The target was an HTH iclR-type domain-containing protein from Actinomycetes.

Target sequence: MSEIFPDKFTPIERTIVGEAAALLALLGSHSMSVGQLYTEHRQTEASSTYDSFAAALTLLYGAGVLDYRDQIVRVT

Starting binder sequence: SDDDDEEERRELIRLFLKKAKELFRTIAKAAGMDMPEDEIERSAEYFGRAYAKNIKKILRILARSRNPEVRKLAKELLEVVEKLEKLA

All structures and binding outcomes described here came from a model, and none was measured.

## Mutant 1: S65Y

S65Y was predicted to weaken binding, so the starting sequence remained the working design. The binder's loop residue Ser65 had hydrogen-bonded to the backbone of target Ala63. Tyrosine is probably too long to reproduce that bond, although the mutant could not be placed reliably enough to check.

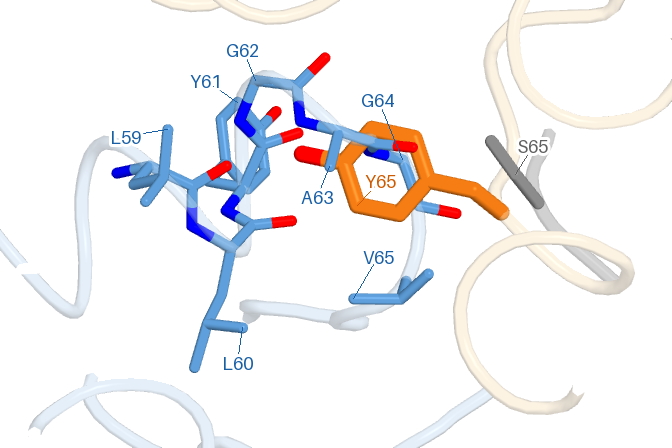
S65Y overlaid on the earlier pose near target Leu59 to Val65, with the old side chain gray, the new one orange and target residues blue. The close-ups each come from a single predicted structure, whose polar contacts are dashed; a bond that most other predictions lack is treated as absent in the text.

## Mutant 2: K57P

K57P was predicted to strengthen binding and became the working design. In helix 3, Lys57 had only grazed target Ala25, and Pro57 made no lasting contact. The binder settled into a different position, so proline may have acted indirectly by constraining the backbone.

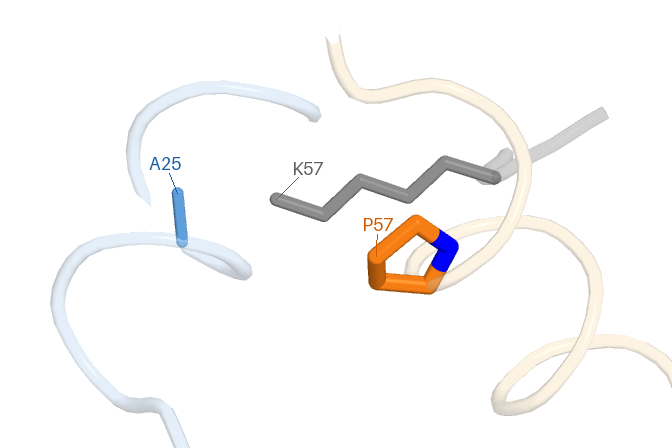
K57P beside target Ala25.

## Mutant 3: E39T

The prediction for E39T was deleterious, and it was dropped. Glu39 in helix 2 had brushed target Ile4, Phe5 and Ile16. Thr39 rested against Phe5, and binder Phe47 gained contact with target Ile12. These apparently favorable contacts did not explain the loss.

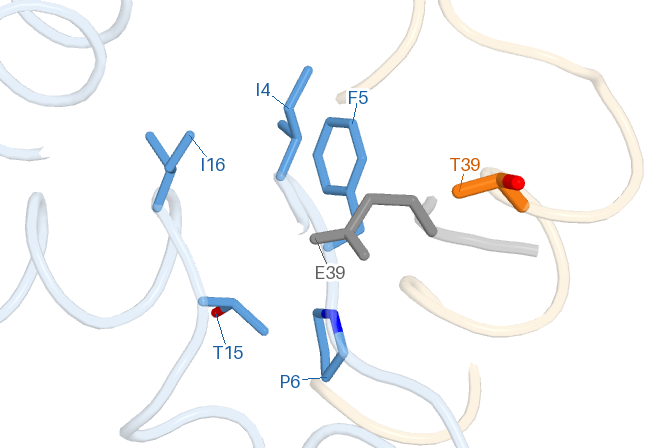
E39T with target Ile4, Phe5, Pro6, Thr15 and Ile16.

## Mutant 4: A30L, Y46R, R64K

Together, A30L, Y46R and R64K were predicted to weaken binding greatly and were discarded. Binder Ala30 had lain against target Gly62, Tyr46 against Glu13 and Gly18, and Arg64 lightly against Thr76. No dependable complex emerged. Crowding at Gly62 or loss of the aromatic ring could have been responsible.

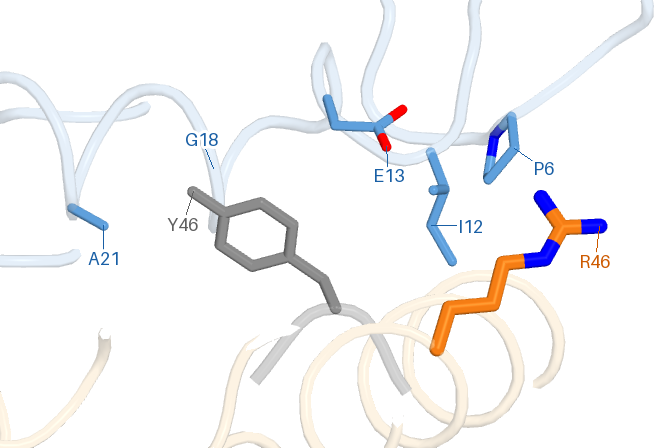
Y46R overlaid on the earlier pose near target Pro6, Ile12, Glu13, Gly18 and Ala21.

## Mutant 5: Y46W, R49Q, I61A

Combining Y46W, R49Q and I61A was predicted to be deleterious, leaving the working design unchanged. The ring at binder position 46 moved from target Glu13 and Gly18 to Pro6, and Gln49 lost arginine's contact with Ile12. Ala61 scarcely reached target Leu24 and Val65, which isoleucine had covered, and binder Ala30 left Gly62. Thinner nonpolar packing was a plausible cause.

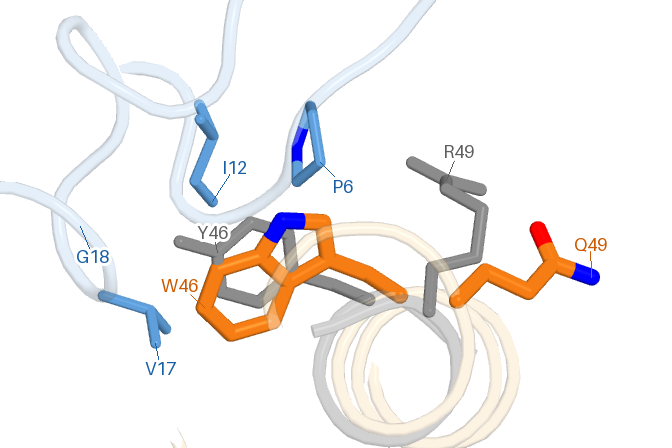
Y46W and R49Q near target Pro6, Ile12, Val17 and Gly18, with the old binder overlaid on the new pose.

## Mutant 6: E11F, E39D, I61K

A large loss of binding was predicted for E11F, E39D and I61K, which were not kept. Binder Glu11 had no stable partner and Glu39 only light contacts, whereas Ile61 had nestled against target Leu24 and Val65. A charge on that hydrophobic patch seemed the likeliest problem, but the modelled complex was too uncertain to confirm it.

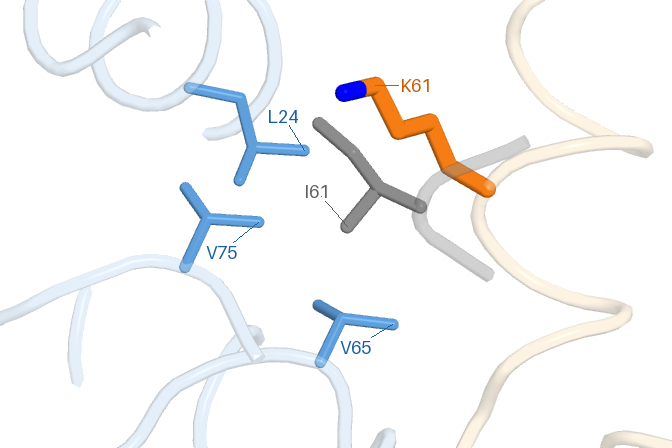
I61K with target Leu24, Val65 and Val75.

## Mutant 7: E11F, E39D, R64K

E11F and E39D, now with R64K, were predicted to weaken binding and were set aside. Phe11 and Asp39 held no target residue, and Lys64 skimmed target Thr76 as arginine had. The binder moved, and its Ser65 bonded to the backbone of target Gly64. This milder loss, with Ile61 intact, supported the suspicion about I61K.

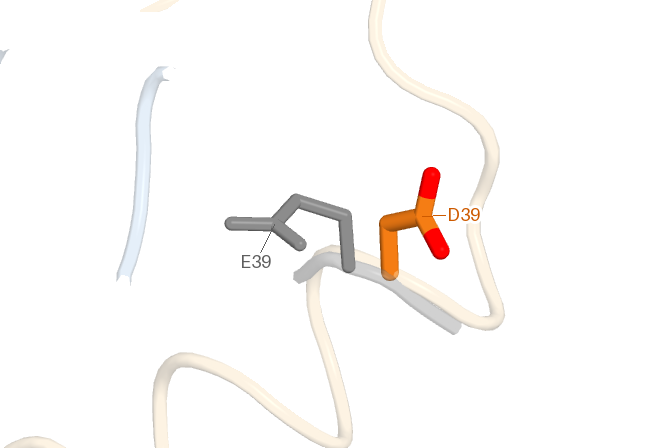
E39D, with the old binder overlaid on the new pose and no target residue close enough to draw.

## Mutant 8: A30H

A30H was predicted to be deleterious, so alanine stayed. Both side chains met target Gly62 from helix 1, but with histidine the binder was displaced. Glycine allows a close approach, which a bulky ring may have hindered.

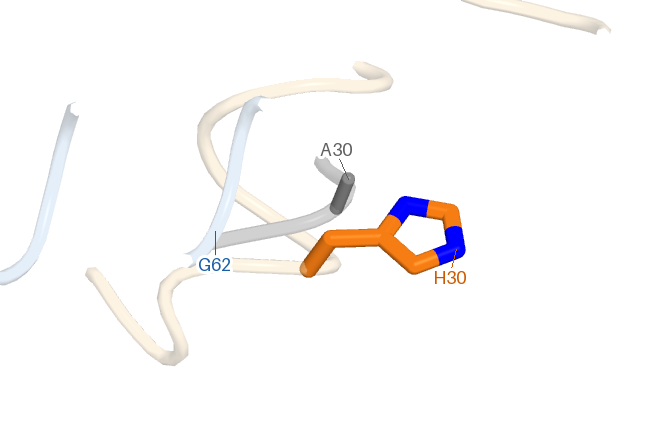
A30H against target Gly62.

## Mutant 9: R64S, R66H, V70F

R64S, R66H and V70F were predicted to weaken binding sharply and were rejected. Binder Arg64 and Val70 had only brushed the target. Arg66, however, had formed a salt bridge with target Asp67 and hydrogen bonds to the backbone of Gly64 and Leu66. Shorter, mostly uncharged histidine would probably lose the bridge, though no trustworthy structure was obtained and the replacements were not separated.

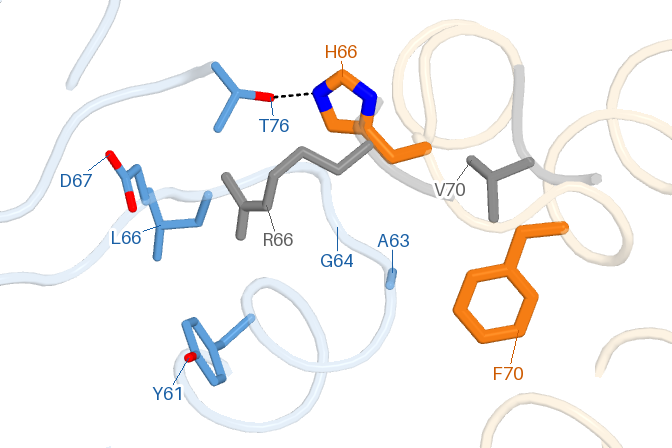
R66H and V70F near target Tyr61, Ala63, Gly64, Leu66, Asp67 and Thr76.

## Mutant 10: A30K, R42H, E45Q

Weaker binding was predicted for A30K, R42H and E45Q, and none was retained. Lys30 still met target Gly62, His42 lost arginine's faint contact with Pro6, and binder position 45 remained unengaged. The result fitted a preference for a small residue at position 30, without isolating it.

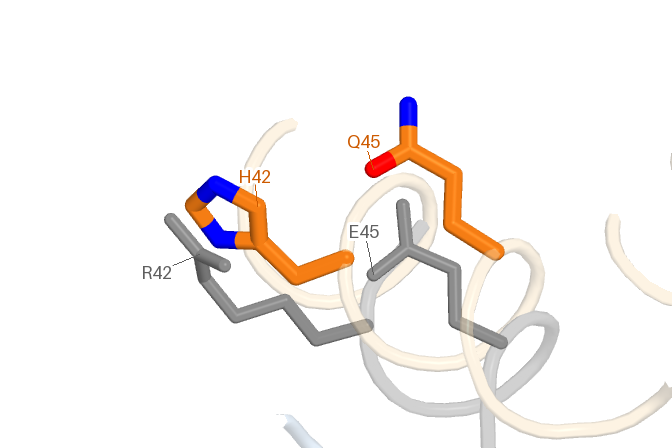
R42H and E45Q, with the old binder overlaid on the new pose and no target residue close enough to draw.

## Mutant 11: D38N

D38N was predicted to weaken binding and was not adopted. Neither side chain at this helix 2 position engaged the target consistently. The binder changed position, but the contacts offered no explanation for the loss.

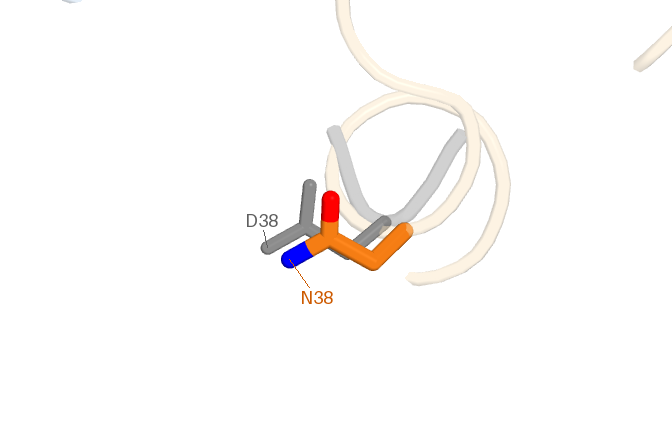
D38N, with the old binder overlaid on the new pose and no target residue close enough to draw.

## Mutant 12: R42V

R42V was predicted to be roughly neutral, and the working design kept Arg42. Valine sat against target Pro6, which arginine had only grazed. In this arrangement, added nonpolar contact apparently brought no net benefit.

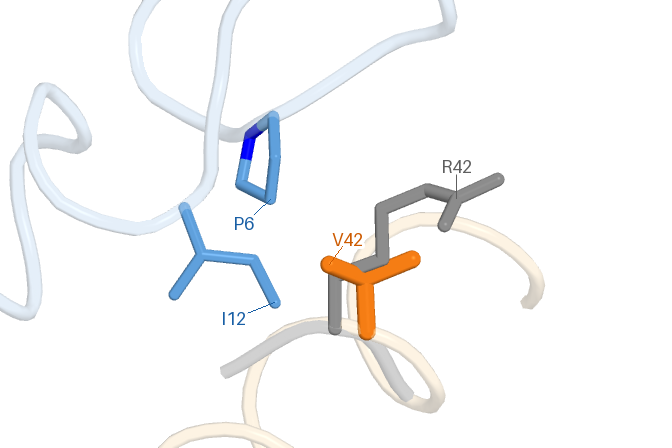
R42V with target Pro6 and Ile12.

## Mutant 13: E39D, S43F, R66K

The set E39D, S43F and R66K was predicted to be deleterious and was dropped. Binder Glu39 had made light contacts, Ser43 had lain against target Val17, and Arg66 had paired with Asp67. The mutant's placement was uncertain. Phenylalanine may have been too large, and lysine keeps arginine's charge but offers fewer hydrogen bonds.

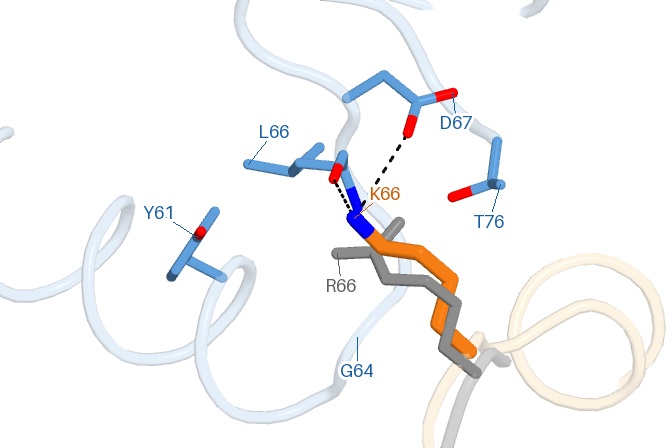
R66K with target Tyr61, Gly64, Leu66, Asp67 and Thr76.

## Mutant 14: R42L, R49M, L62R

R42L, R49M and L62R were predicted to be strongly deleterious and went no further. Binder Arg42 had brushed target Pro6, Arg49 had leaned on Ile12, and Leu62 had lain at the edge of Ala63 and Val65. No reliable complex was modelled. Since position 42 had tolerated valine, suspicion fell more on the other replacements, particularly the charge introduced beside nonpolar residues.

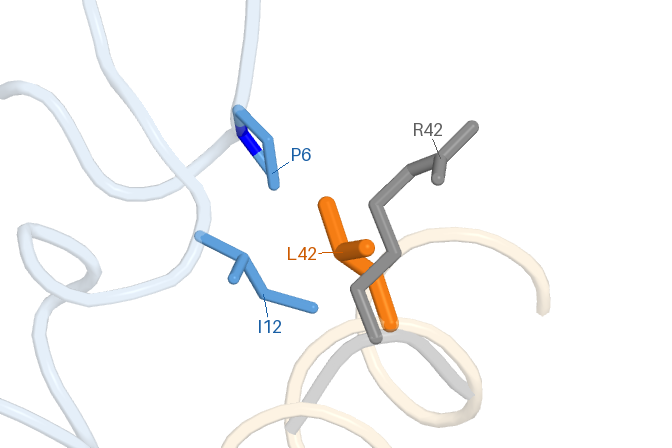
R42L overlaid on the earlier pose near target Pro6 and Ile12.

## Mutant 15: E11R, I27V, N67R

E11R, I27V and N67R were predicted to strengthen binding greatly, and all entered the working design. Arg11, like glutamate, had no regular partner. In helix 1, Val27 met target Phe5, whereas isoleucine had contacted Leu59 and Ala63. Loop residue Asn67 had only skimmed target Ala63, but the longer Arg67 lay against it and hydrogen-bonded to the backbone of Gly62.

As the binder repositioned, its Ser43 bonded to the backbone of target Phe5 and its Ile58 reached Val17. Binder Ala30 left Gly62, Ala31 left Thr58, and Arg66 lost its bond to Leu66. This mutant alone could not apportion the credit.

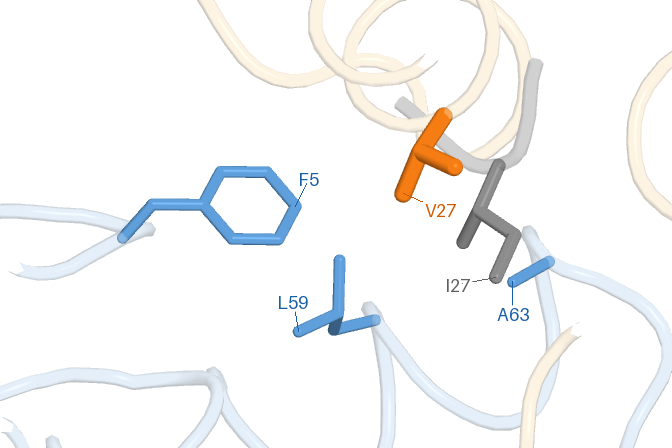
I27V with target Phe5, Leu59 and Ala63.

## Mutant 16: A31G

A31G was predicted to weaken binding severely, so Ala31 was kept. Its methyl group had rested on target Leu59, while glycine only brushed Thr58, Leu59 and Gly62. Binder Met33 lost target Thr58, and new contacts from binder Val27, Met33 and Arg67 did not compensate. Glycine probably cost both close packing and stability in helix 1.

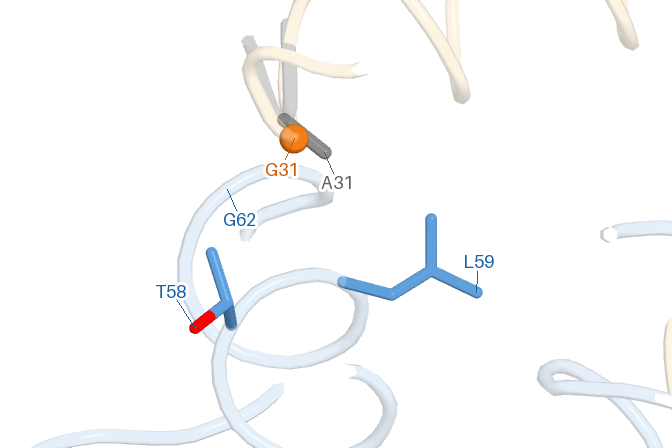
A31G with target Thr58, Leu59 and Gly62.

## Mutant 17: S43I

For S43I the prediction was strongly deleterious, and serine was retained. Ser43 had hydrogen-bonded to the backbone of target Phe5 and Pro6. Isoleucine, lacking a hydroxyl, contacted Val17 instead. The binder moved, drawing its Phe24 and Val27 off target Phe5 and its Met33 off Ile4. Serine therefore seemed to secure the target's N-terminal loop.

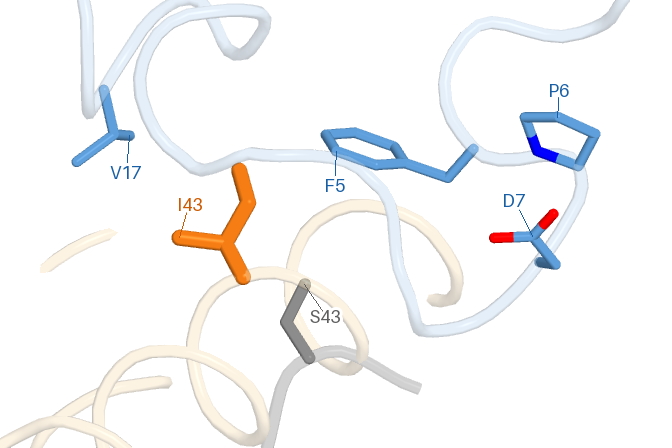
S43I with target Phe5, Pro6, Asp7 and Val17.

## Mutant 18: R67N

Reverting with R67N was predicted to weaken binding, so arginine stayed. Asn67 lost the hydrogen bond to target Gly62 and made only glancing contact with Ala63. This isolated a contribution from Arg67 to the gain in mutant 15, probably owing to its longer reach.

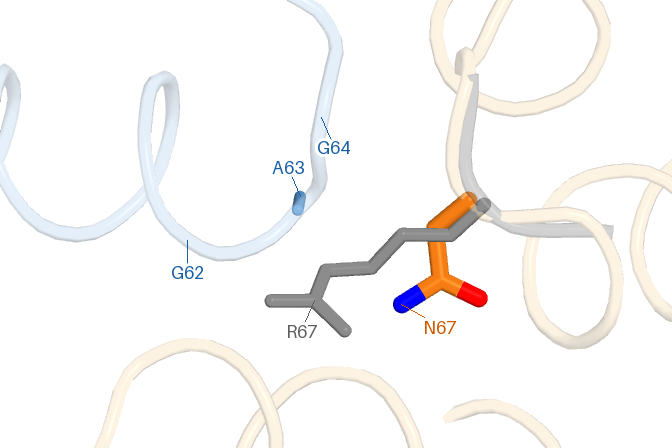
R67N with target Gly62, Ala63 and Gly64.

## What the predictions favored

The best design was mutant 15, carrying E11R, I27V, K57P and N67R. It was predicted to bind far more strongly than the start, with a confidently modelled interface.

Final binder sequence: SDDDDEEERRRLIRLFLKKAKELFRTVAKAAGMDMPEDEIERSAEYFGRAYAKNIKPILRILARSRRPEVRKLAKELLEVVEKLEKLA

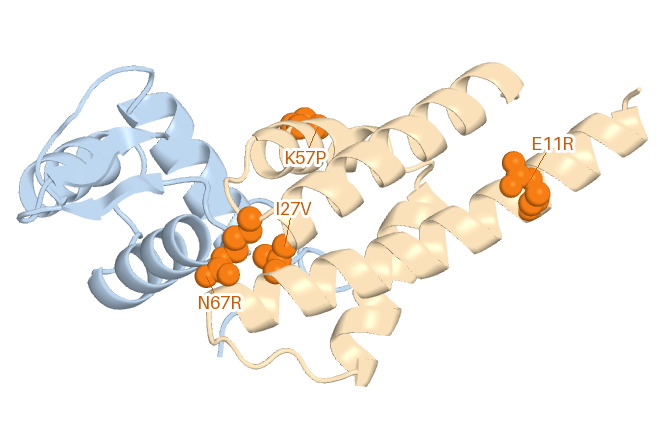
The final complex, with the target pale blue, the binder pale orange and side chains that differ from the start as orange spheres.

The predictions favored nonpolar cover for the target's N-terminal loop, with binder Phe24, Val27 and Met35 around Phe5, and Tyr46 and Phe47 against Pro6. Position 43 needed a small hydrogen-bonding side chain for that loop's backbone. Binder Arg42 paired with target Glu3 and Asp7, although it had been replaceable in an earlier pose.

On the target's helices, the favored side chains were hydrophobic: binder Ala31 against Leu59, Met33 against Ala55, Thr58 and Leu59, Ile58 against Val17, and Ile61 against Ala21, Leu24 and nearby Val65. Proline was preferred to lysine at position 57, apparently indirectly.

The target's Gly62 to Asp67 stretch called for polar partners. Binder Ser65 bonded to the backbone of Ala63, Arg67 to that of Gly62, and Arg66 to that of Gly64 while forming a salt bridge with Asp67.

The predictions argued against glycine at binder position 31, bulk at 30, 43 or 65, threonine at 39, and asparagine at 38 or 67. Shrinking or charging Ile61 and replacing Arg66 also looked unfavorable, though these were tested only alongside other replacements.